How do you hold on to a helical surface where leucine, valine and alanine sit among polar side chains, with acidic groups close by? A binder has to cover the hydrophobic parts without stranding the polar ones away from water. That was the problem posed by this site on a tetratricopeptide repeat-containing protein from Micrococcaceae.

Here is the target: MGLKDWPSAGFPGTALNPQTLLPEVVDEDKCEQALELSADPADHIFVLLARGLTAEAAEMAADARLTDPESVRLQVLDAEVLRATKHFDRAERLLKALLPEVAGTSVEAWIYQQLGKVYFSSGRYGPAAKSFSTALQQRVAAGADASAIYSSTVSLQRALDLAEST

And here is the starting binder, a nanobody: ELQLVESGGGLVQAGGSLTVSCAASGFTDNIFFTGWSRQAPGKERELVAGILKGDIIIYADTVKGRFTISRDNAKNTLYLQMNSLKPEDTAMYYCARSKNPKALVPGDYDYWGQGTQVTVSG

Predicted starting complex, target first:
């Protein structure tokens, strides 16, 4: 799969690496232009994580949480910091605790997508595939978000392929 | 070469039911998606239902709860049971298979049938 076929990671200039299932910055100019227009610290934290600058992302997330302690998006980014620092059980618990709060909304599918990434990064490919399939089923049933559906199908296929080879 | 042939289309009253079938002949490996797409007059083709690798079933929002996809591997046949049909379900229904995960986003599927017409009146 060539770089042009990588799914969008949800922020301009970012894409999902189909091998690692993690966001990467693939167009620096587009990403920087979008960041200059953003007033949302979650966008800056996301891009820091996509660049592998986890320590800076964690510091910015802690500061942002003081302003918006109830933000689901910031809590998901906290889980991504935990995943990136290999605290997989804590990341899993945090994301699962969010599910009742977002049940029946499009955010629920997004939480399942993030859970899949936690399981995948920890080498638990069966649970990863289950989480990605739940996200995909919900996204398809909720209507056509082509980029989100594509990211879920790529993630699911990758997890299934690795589950079968192990 | 894998070939797909749909059957079972026809005229049905709103609120009615219909099952369309897809017989497959030949073989190919490494299929990710097996399913149904439809195209209404003047519209783009859209995903209806699918069975993915790992036996994961998906449905489009517009048909969830009303349509049921299934398959019979011994007969190499795919089914779509359509209940509570609406005039908006009027379309040419295509059987499709694909190796490519991108198939779910306005389908560039690898294998297509010729289609079977479903017309819902009332």
């Amino acid at each position: 799969m060539g770089l042009k076929d990588w799914p969008s990671a949800g922020f301009p200039g970012t894409a999902l690496n189909p091998q690692t299932l993690l966001p990467e910055v693939v167009d620096e100019d587009k990403c920087e232009q979008a960041l200059e227009l953003s007033a949302d610290p979650a966008d800056h934290i996301f891009v820091l994580l996509a660049r592998g600058l986890t320590a800076e992302a964690a510091e910015m997330a802690a500061d942002a949480r003081l302003t918006d302690p109830e933000s689901v998006r910031l809590q998901v980014l906290d889980a991504e910091v935990l995943r990136a620092t290999k605290h997989f059980d804590r990341a899993e618990r945090l994301l699962k605790a969010l599910l009742p709060e977002v049940a029946g909304t499009s955010v629920e599918a997004w939480i399942y997508q993030q859970l899949g990434k936690v399981y995948f990064s920890s080498g638990r490919y069966g649970p990863a595939a289950k989480s990605f399939s739940t996200a995909l089923q919900q996204r398809v049933a909720a209507g056509a978000d082509a980029s989100a559906i594509y990211s879920s199908t790529v993630s699911l296929q990758r997890a299934l392929d690795l589950a079968e080879s192990t | 070469e894998l070939q797909l042939v749909e059957s079972g289309g026809g005229l049905v009253q709103a609120g009615g039911s219909l099952t369309v079938s897809c017989a497959a002949s030949g073989f190919t490996d490494n299929i990710f998606f097996t399913g149904w797409s439809r195209q209404a007059p003047g519209k783009e083709r859209e995903l209806v239902a699918g069975i993915l690798k790992g036996d994961i079933i998906i449905y489009a929002d517009t048909v969830k709860g009303r349509f049921t996809i299934s398959r019979d591997n011994a007969k190499n046949t795919l089914y779509l049971q359509m209940n509570s049909l609406k005039p908006e379900d009027t379309a040419m229904y295509y059987c499709a298979r694909s190796k490519n995960p991108k198939a779910l986003v306005p389908g560039d599927y690898d294998y297509w049938g010729q289609g079977t017409q479903v017309t819902v009146s009332g």

Every structure and binding effect that follows was inferred by computation, and none was measured. Residues are numbered sequentially along each chain, not by an antibody scheme. A script chose the mutations, always in the binder, and each mutant was built on and compared with the current lead, the best design so far.

## Mutant 1: L104E and V105M

In CDR3, Leu104 rested on target Leu136 and Thr153, and Val105 on target Ala146 and Ile149. With L104E and V105M, the design came out far behind in the prediction. No reliable pose emerged. Putting a carboxylate against a hydrophobic patch was a plausible cost, though the longer methionine may have contributed.

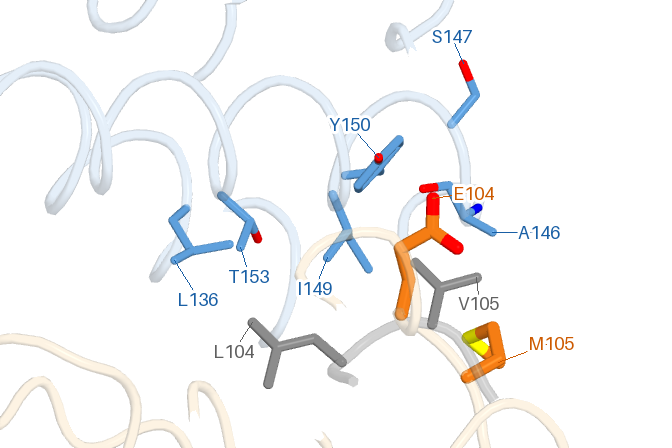
L104E and V105M, with old side chains in gray, new ones in orange and target residues, including Leu136, Ile149 and Thr153, in blue. Dashes in these pictures mark polar contacts in a single prediction; the text goes by what most predictions agree on, which may be fewer bonds.

## Mutant 2: I56L and K102V

Ile56 in CDR2 lay against target Ser133, Gln137 and Leu156, while Lys102 in CDR3 paired with target Asp5 and leaned on Tyr150. I56L with K102V was predicted to be very harmful, and the binder's placement became uncertain. Valine cannot form a salt bridge, which may be part of the reason.

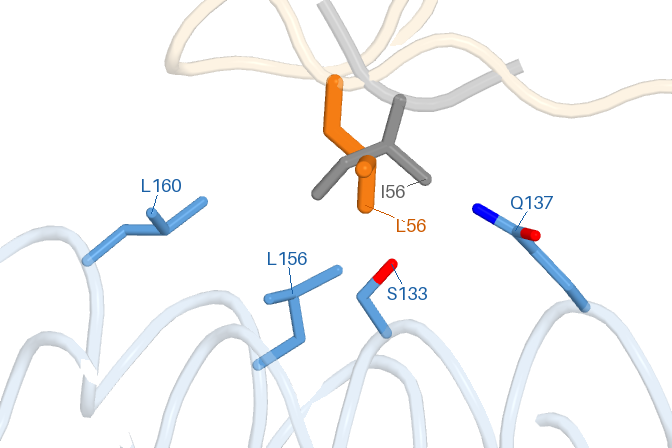
I56L beside target Ser133, Gln137, Leu156 and Leu160.

## Mutant 3: K53I and P101V

K53I replaced a CDR2 lysine that touched target Leu160 and formed salt bridges with Asp161 and Glu164. P101V replaced a CDR3 proline that met target Thr153 and Gln157, its backbone hydrogen-bonded to that threonine. The mutant underperformed badly in silico, with no dependable pose. Losing the positive charge beside the target's acids was one possible cause.

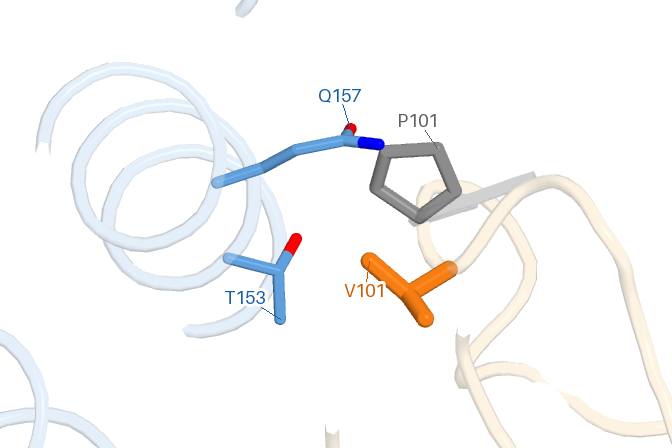
P101V laid onto the earlier design's pose, with target Thr153 and Gln157.

## Mutant 4: K53M, I56L and I58L

These mutations all fell in CDR2, removing the charge facing target Asp161 and reshaping the isoleucines at target Gln137, of which Ile58 also touched target Val140. The mutant came out far behind in the prediction and could not be placed reliably. Leucine branches differently from isoleucine, so shape may have mattered alongside charge.

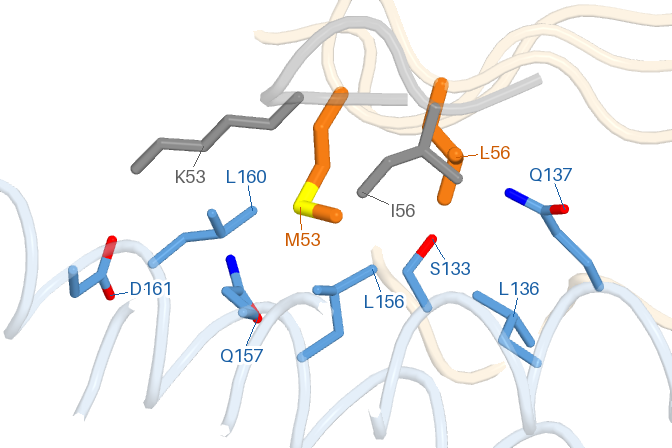
K53M and I56L near target Gln137, Leu156, Leu160 and Asp161.

## Mutant 5: K53A, Y59L and P101K

Here lysine was removed beside the target's acids and introduced where Pro101 met target Thr153. Y59L altered a CDR2 tyrosine that only grazed target Val140 and Ala141. The combination was predicted to be strongly harmful, leaving no trustworthy complex. A charge added elsewhere apparently did not make up for what was removed.

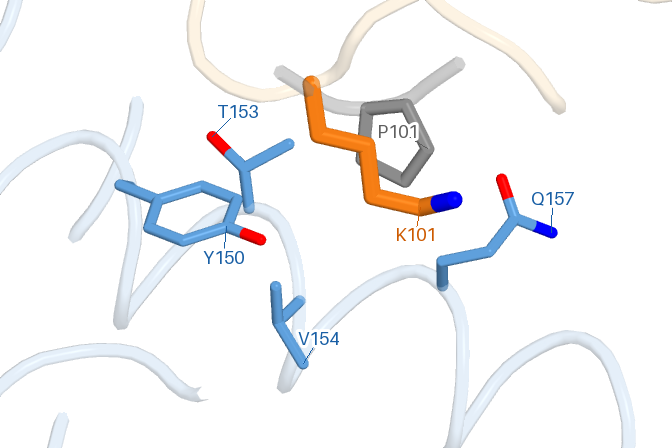
P101K with target Tyr150, Thr153, Val154 and Gln157.

## Mutant 6: F32Y and I58F

F32Y added a hydroxyl to the CDR1 ring lying on target Gln157, and I58F put a ring where isoleucine met target Gln137 and Val140. In silico, the pair underperformed severely. The pose was unresolved, so crowding by either larger side chain was only a guess.

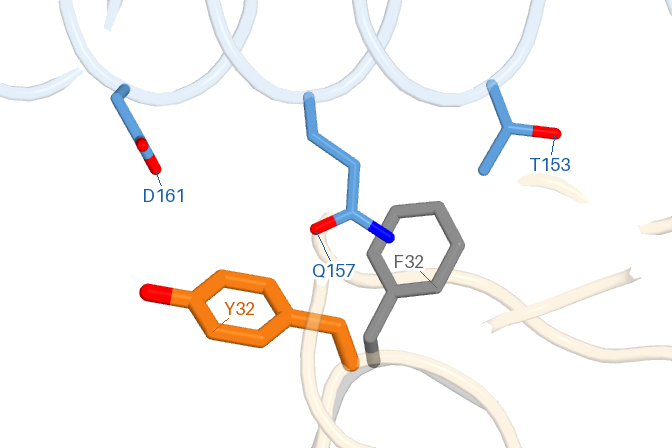
F32Y beside target Thr153, Gln157 and Asp161.

## Mutant 7: Y59V and L104Q

Y59V shortened the residue brushing target Val140, and L104Q made the contact with target Leu136 polar. The prediction put this mutant far behind, without a settled pose. Glutamine is neutral, suggesting that lost hydrophobic packing could matter here even without an added charge.

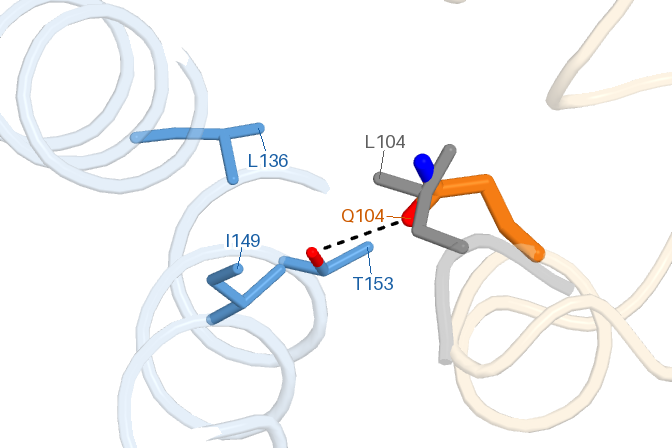
L104Q with target Leu136, Ile149 and Thr153.

## Mutant 8: I56L, P101T and L104Y

Pro101 and Leu104 both touched target Thr153, while Ile56 reached target Leu156. Replacing all three was predicted to be very harmful. No credible pose remained to explain it, although leucine at 56 had by now appeared repeatedly in poor combinations.

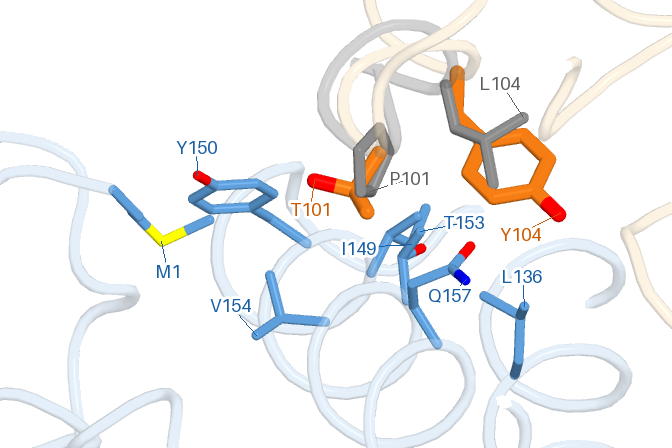
P101T and L104Y near target Leu136, Tyr150, Thr153 and Gln157.

## Mutant 9: K53Y and Y59H

Tyrosine replaced the lysine paired with target Asp161 and Glu164, and histidine replaced the tyrosine skimming target Ala141. This mutant underperformed by a wide margin in silico, its placement unclear. Since Tyr59 had made so little contact, the missing salt bridges seemed the likelier cause.

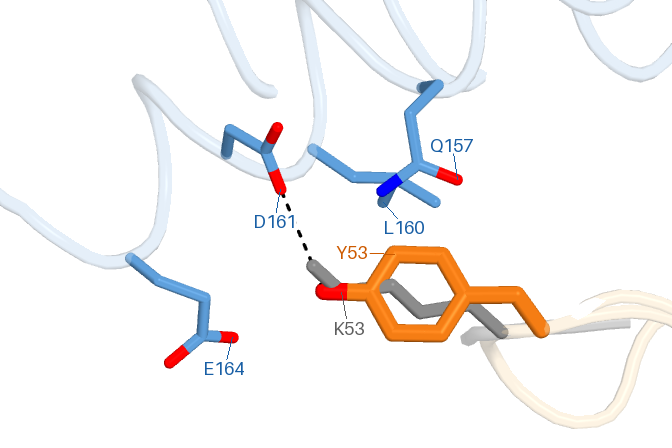
K53Y beside target Gln157, Leu160, Asp161 and Glu164.

## Mutant 10: Y59L and L104E

Glutamate again replaced the leucine on target Leu136, this time with Val105 intact and Y59L near target Val140. The result came out far behind in the prediction, with no convincing pose. That strengthened the suspicion against a charge at 104, without isolating it.

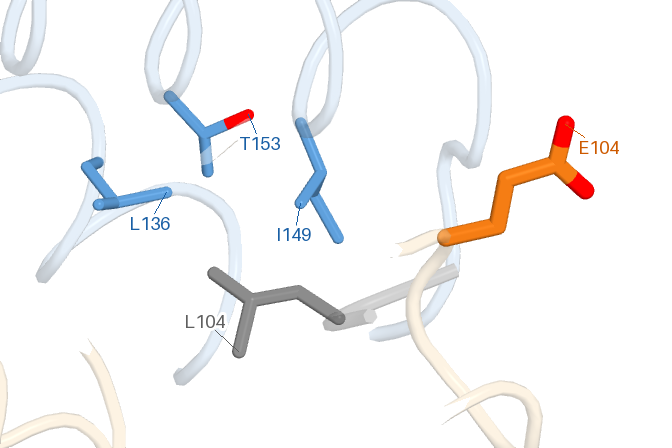
L104E laid onto the earlier design's pose, with target Leu136, Ile149 and Thr153.

## Mutant 11: G54K and P101H

Gly54 in CDR2 scarcely reached target Leu160, and Pro101 sat on target Thr153 and Gln157. Together, G54K and P101H were predicted to be highly harmful, and the geometry of the complex was uncertain. Glycine permits unusual backbone angles and proline restricts them, so either loop may have changed shape.

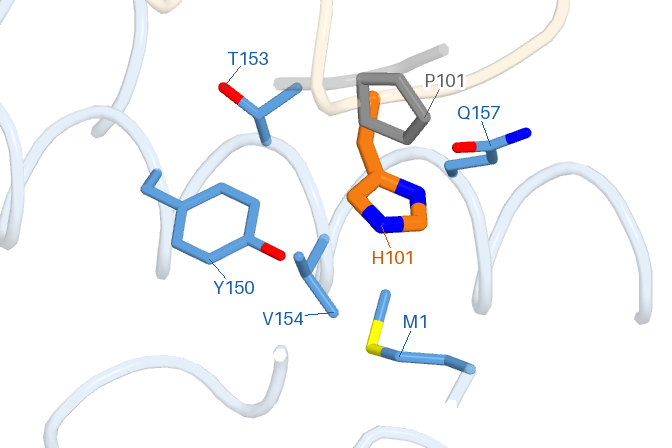
P101H near target Tyr150, Thr153, Val154 and Gln157.

## Mutant 12: K53P, P101V and K102G

This set removed the lysines paired with target Asp161, Glu164 and Asp5, along with the proline on target Thr153. It underperformed heavily in silico and gave no reliable pose. Lost charge pairing and altered loop flexibility were both reasonable suspects.

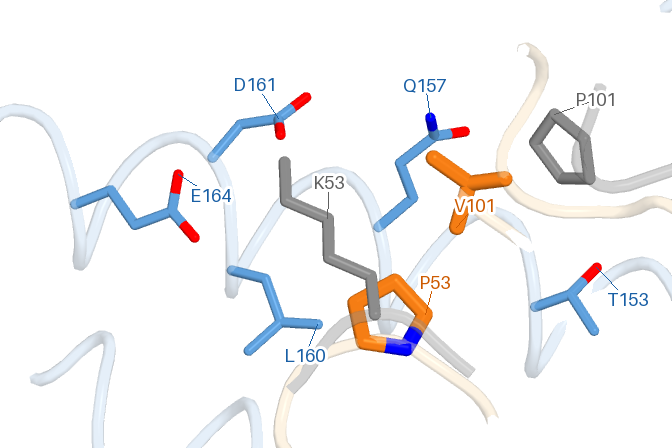
P101V and K53P laid onto the earlier design's pose, near target Thr153, Gln157, Asp161 and Glu164.

## Mutant 13: L52D and I57T

In CDR2, Leu52 lightly touched target Leu136 and Leu156, and the backbone of Ile57 hydrogen-bonded to target Gln137. L52D with I57T came out far behind in the prediction, with no clear placement. Threonine could in principle keep a backbone bond, so aspartate beside the target's leucines looked more suspect.

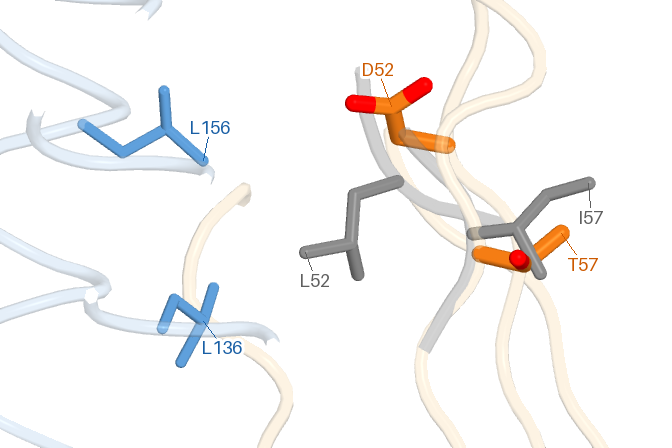
L52D and I57T laid onto the earlier design's pose, with target Leu136 and Leu156.

## Mutant 14: F32N, I58F and Y59F

F32N took away the ring on target Gln157, while I58F and Y59F changed the residues near target Val140. The trio was predicted to be very harmful. Without a dependable pose, too little bulk at 32 could not be distinguished from too much at 58.

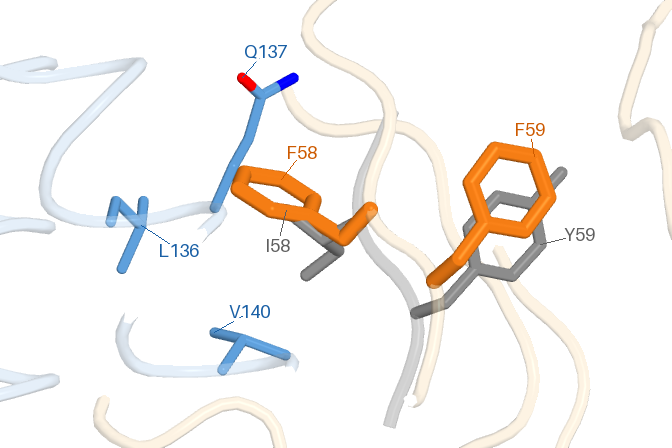
I58F and Y59F with target Leu136, Gln137 and Val140.

## Mutant 15: T28I and K53P

Thr28 in CDR1 had no lasting target contact, whereas Lys53 engaged target Leu160, Asp161 and Glu164. With T28I and K53P, the mutant underperformed in silico, and the starting design remained the current lead.

Pro53 only grazed target Leu160 and made no salt bridges. Over in CDR3, Pro101 lost its hydrogen bond to target Thr153 and its packing against Gln157, suggesting that the disturbance spread between loops.

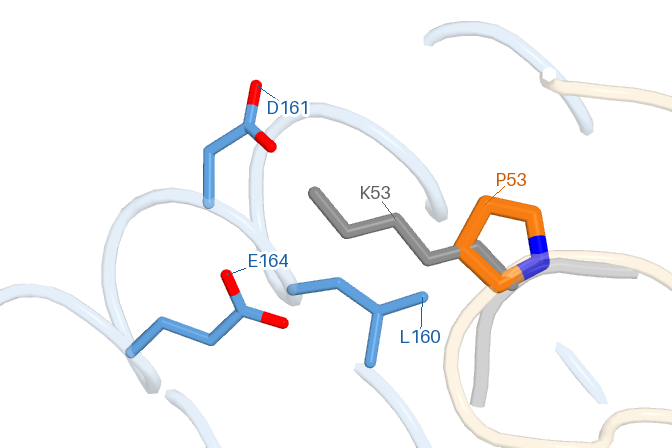
K53P beside target Leu160, Asp161 and Glu164.

## Mutant 16: F32W and N100S

F32W enlarged the ring on target Gln157, and N100S changed a CDR3 residue with no stable target contact. This mutant came out ahead in the prediction and became the current lead.

Trp32 covered target Thr153 as well as Gln157, while Ser100 still made no steady contact. Binder Leu52 and Ala103 gained packing on target Leu136 and Ala146, respectively. The backbone hydrogen bond to target Thr153 passed from Pro101 to Lys102, which let go of target Asp5 and Tyr150. Broader packing may have outweighed those losses, though the serine could also have influenced the loop.

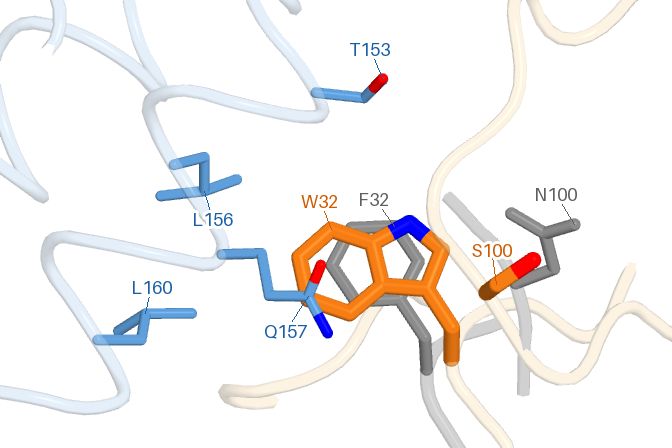
F32W and N100S with target Thr153, Leu156, Gln157 and Leu160.

## Mutant 17: K53R, Y59G and P101L

In the current lead, Lys53 touched target Leu160 and paired with Asp161, Tyr59 skimmed target Val140 and Ala141, and Pro101 lay on target Thr153, Val154 and Gln157. K53R, Y59G and P101L together were predicted to be helpful, and all were carried forward.

Arg53 kept the lysine's contacts, adding a salt bridge to target Glu164 and a hydrogen bond to Gln157. Gly59 and Leu101 touched the same residues as their predecessors. Binder Lys102 recovered target Asp5 and Tyr150 but lost its backbone bond, Val105 gained target Ile149, and Ala103 left target Ala146. Arginine's broad guanidinium group can engage several polar partners, making it a plausible but unproven source of the gain.

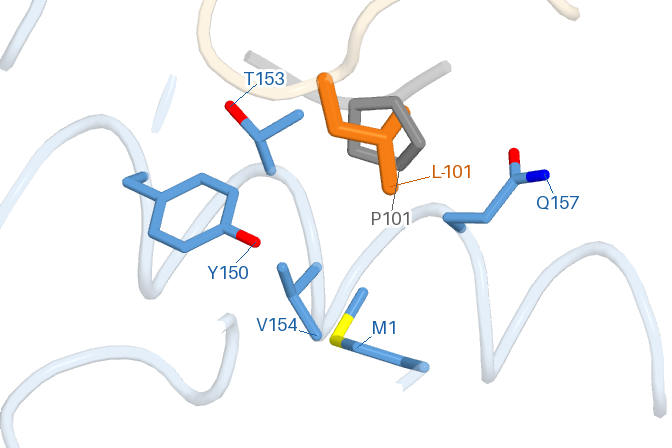
P101L near target Tyr150, Thr153, Val154 and Gln157.

## Mutant 18: T28A, L101I and P106T

Neither Thr28 in CDR1 nor Pro106 in CDR3 consistently touched the target, while Leu101 rested on target Thr153, Val154 and Gln157. With T28A, L101I and P106T, the mutant outperformed the current lead in silico and replaced it.

Ile101 exchanged target Val154 for Tyr150, which binder Val105 now reached too. Ala28 and Thr106 remained without steady contacts. Better packing around the tyrosine may explain the result, although indirect effects on the loops could not be excluded.

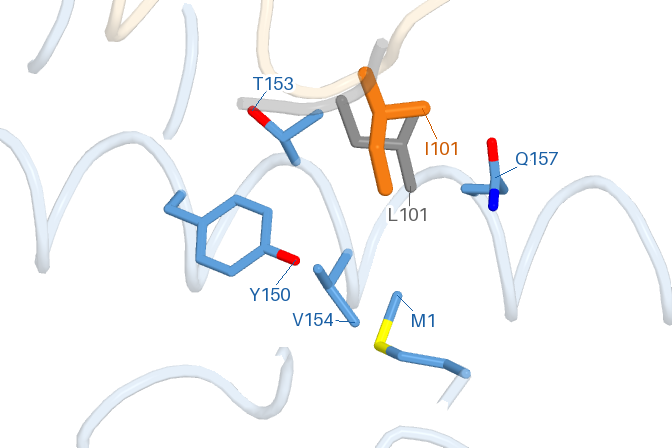
L101I near target Tyr150, Thr153, Val154 and Gln157.

## What this target wants

Mutant 18 was the best design overall, far ahead of the start in the prediction and with a confidently modelled interface. It carried T28A, F32W, K53R, Y59G, N100S, P101I and P106T.

Its sequence was: ELQLVESGGGLVQAGGSLTVSCAASGFADNIWFTGWSRQAPGKERELVAGILRGDIIIGADTVKGRFTISRDNAKNTLYLQMNSLKPEDTAMYYCARSKSIKALVTGDYDYWGQGTQVTVSG

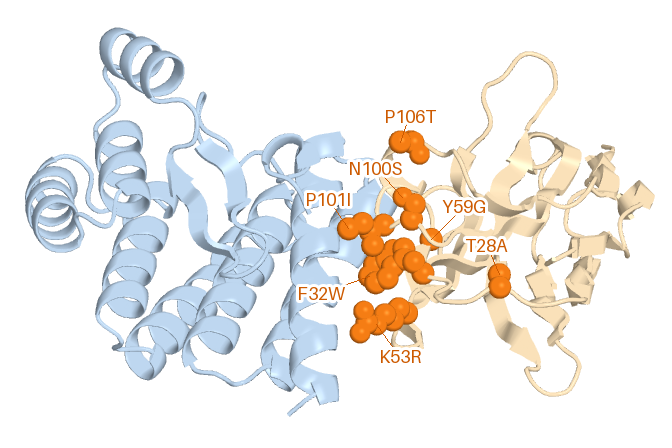
The whole final complex, with the target pale blue, the binder pale orange and side chains that differ from the start as orange spheres.

The predictions favor hydrophobic packing flanked by positive charges. For packing, they favor a large aromatic at binder position 32, with tryptophan covering target Thr153, Leu156 and Gln157, and aliphatic side chains at 101 and 105 around target Tyr150. They also favor keeping Ile56 and Ile58 around target Gln137, supported by backbone hydrogen bonds from Ile57 to that glutamine and from framework Asp61 to target Ala141. For charge, they favor arginine at 53, facing target Asp161 and Glu164, and lysine at 102, facing target Asp5, although one improved design did without that salt bridge.

They argue against removing the charge at 53, putting acids near target Leu136, or using leucine at 56 or phenylalanine at 58. Binder Leu104 also seems worth keeping: it was not among the final design's main contacts, but every mutant replacing it fell far behind. Hydrophobicity alone was no guarantee at 101, where valine appeared only in poor combinations. Because no mutation was tested alone, each of these preferences remains an inference from combinations.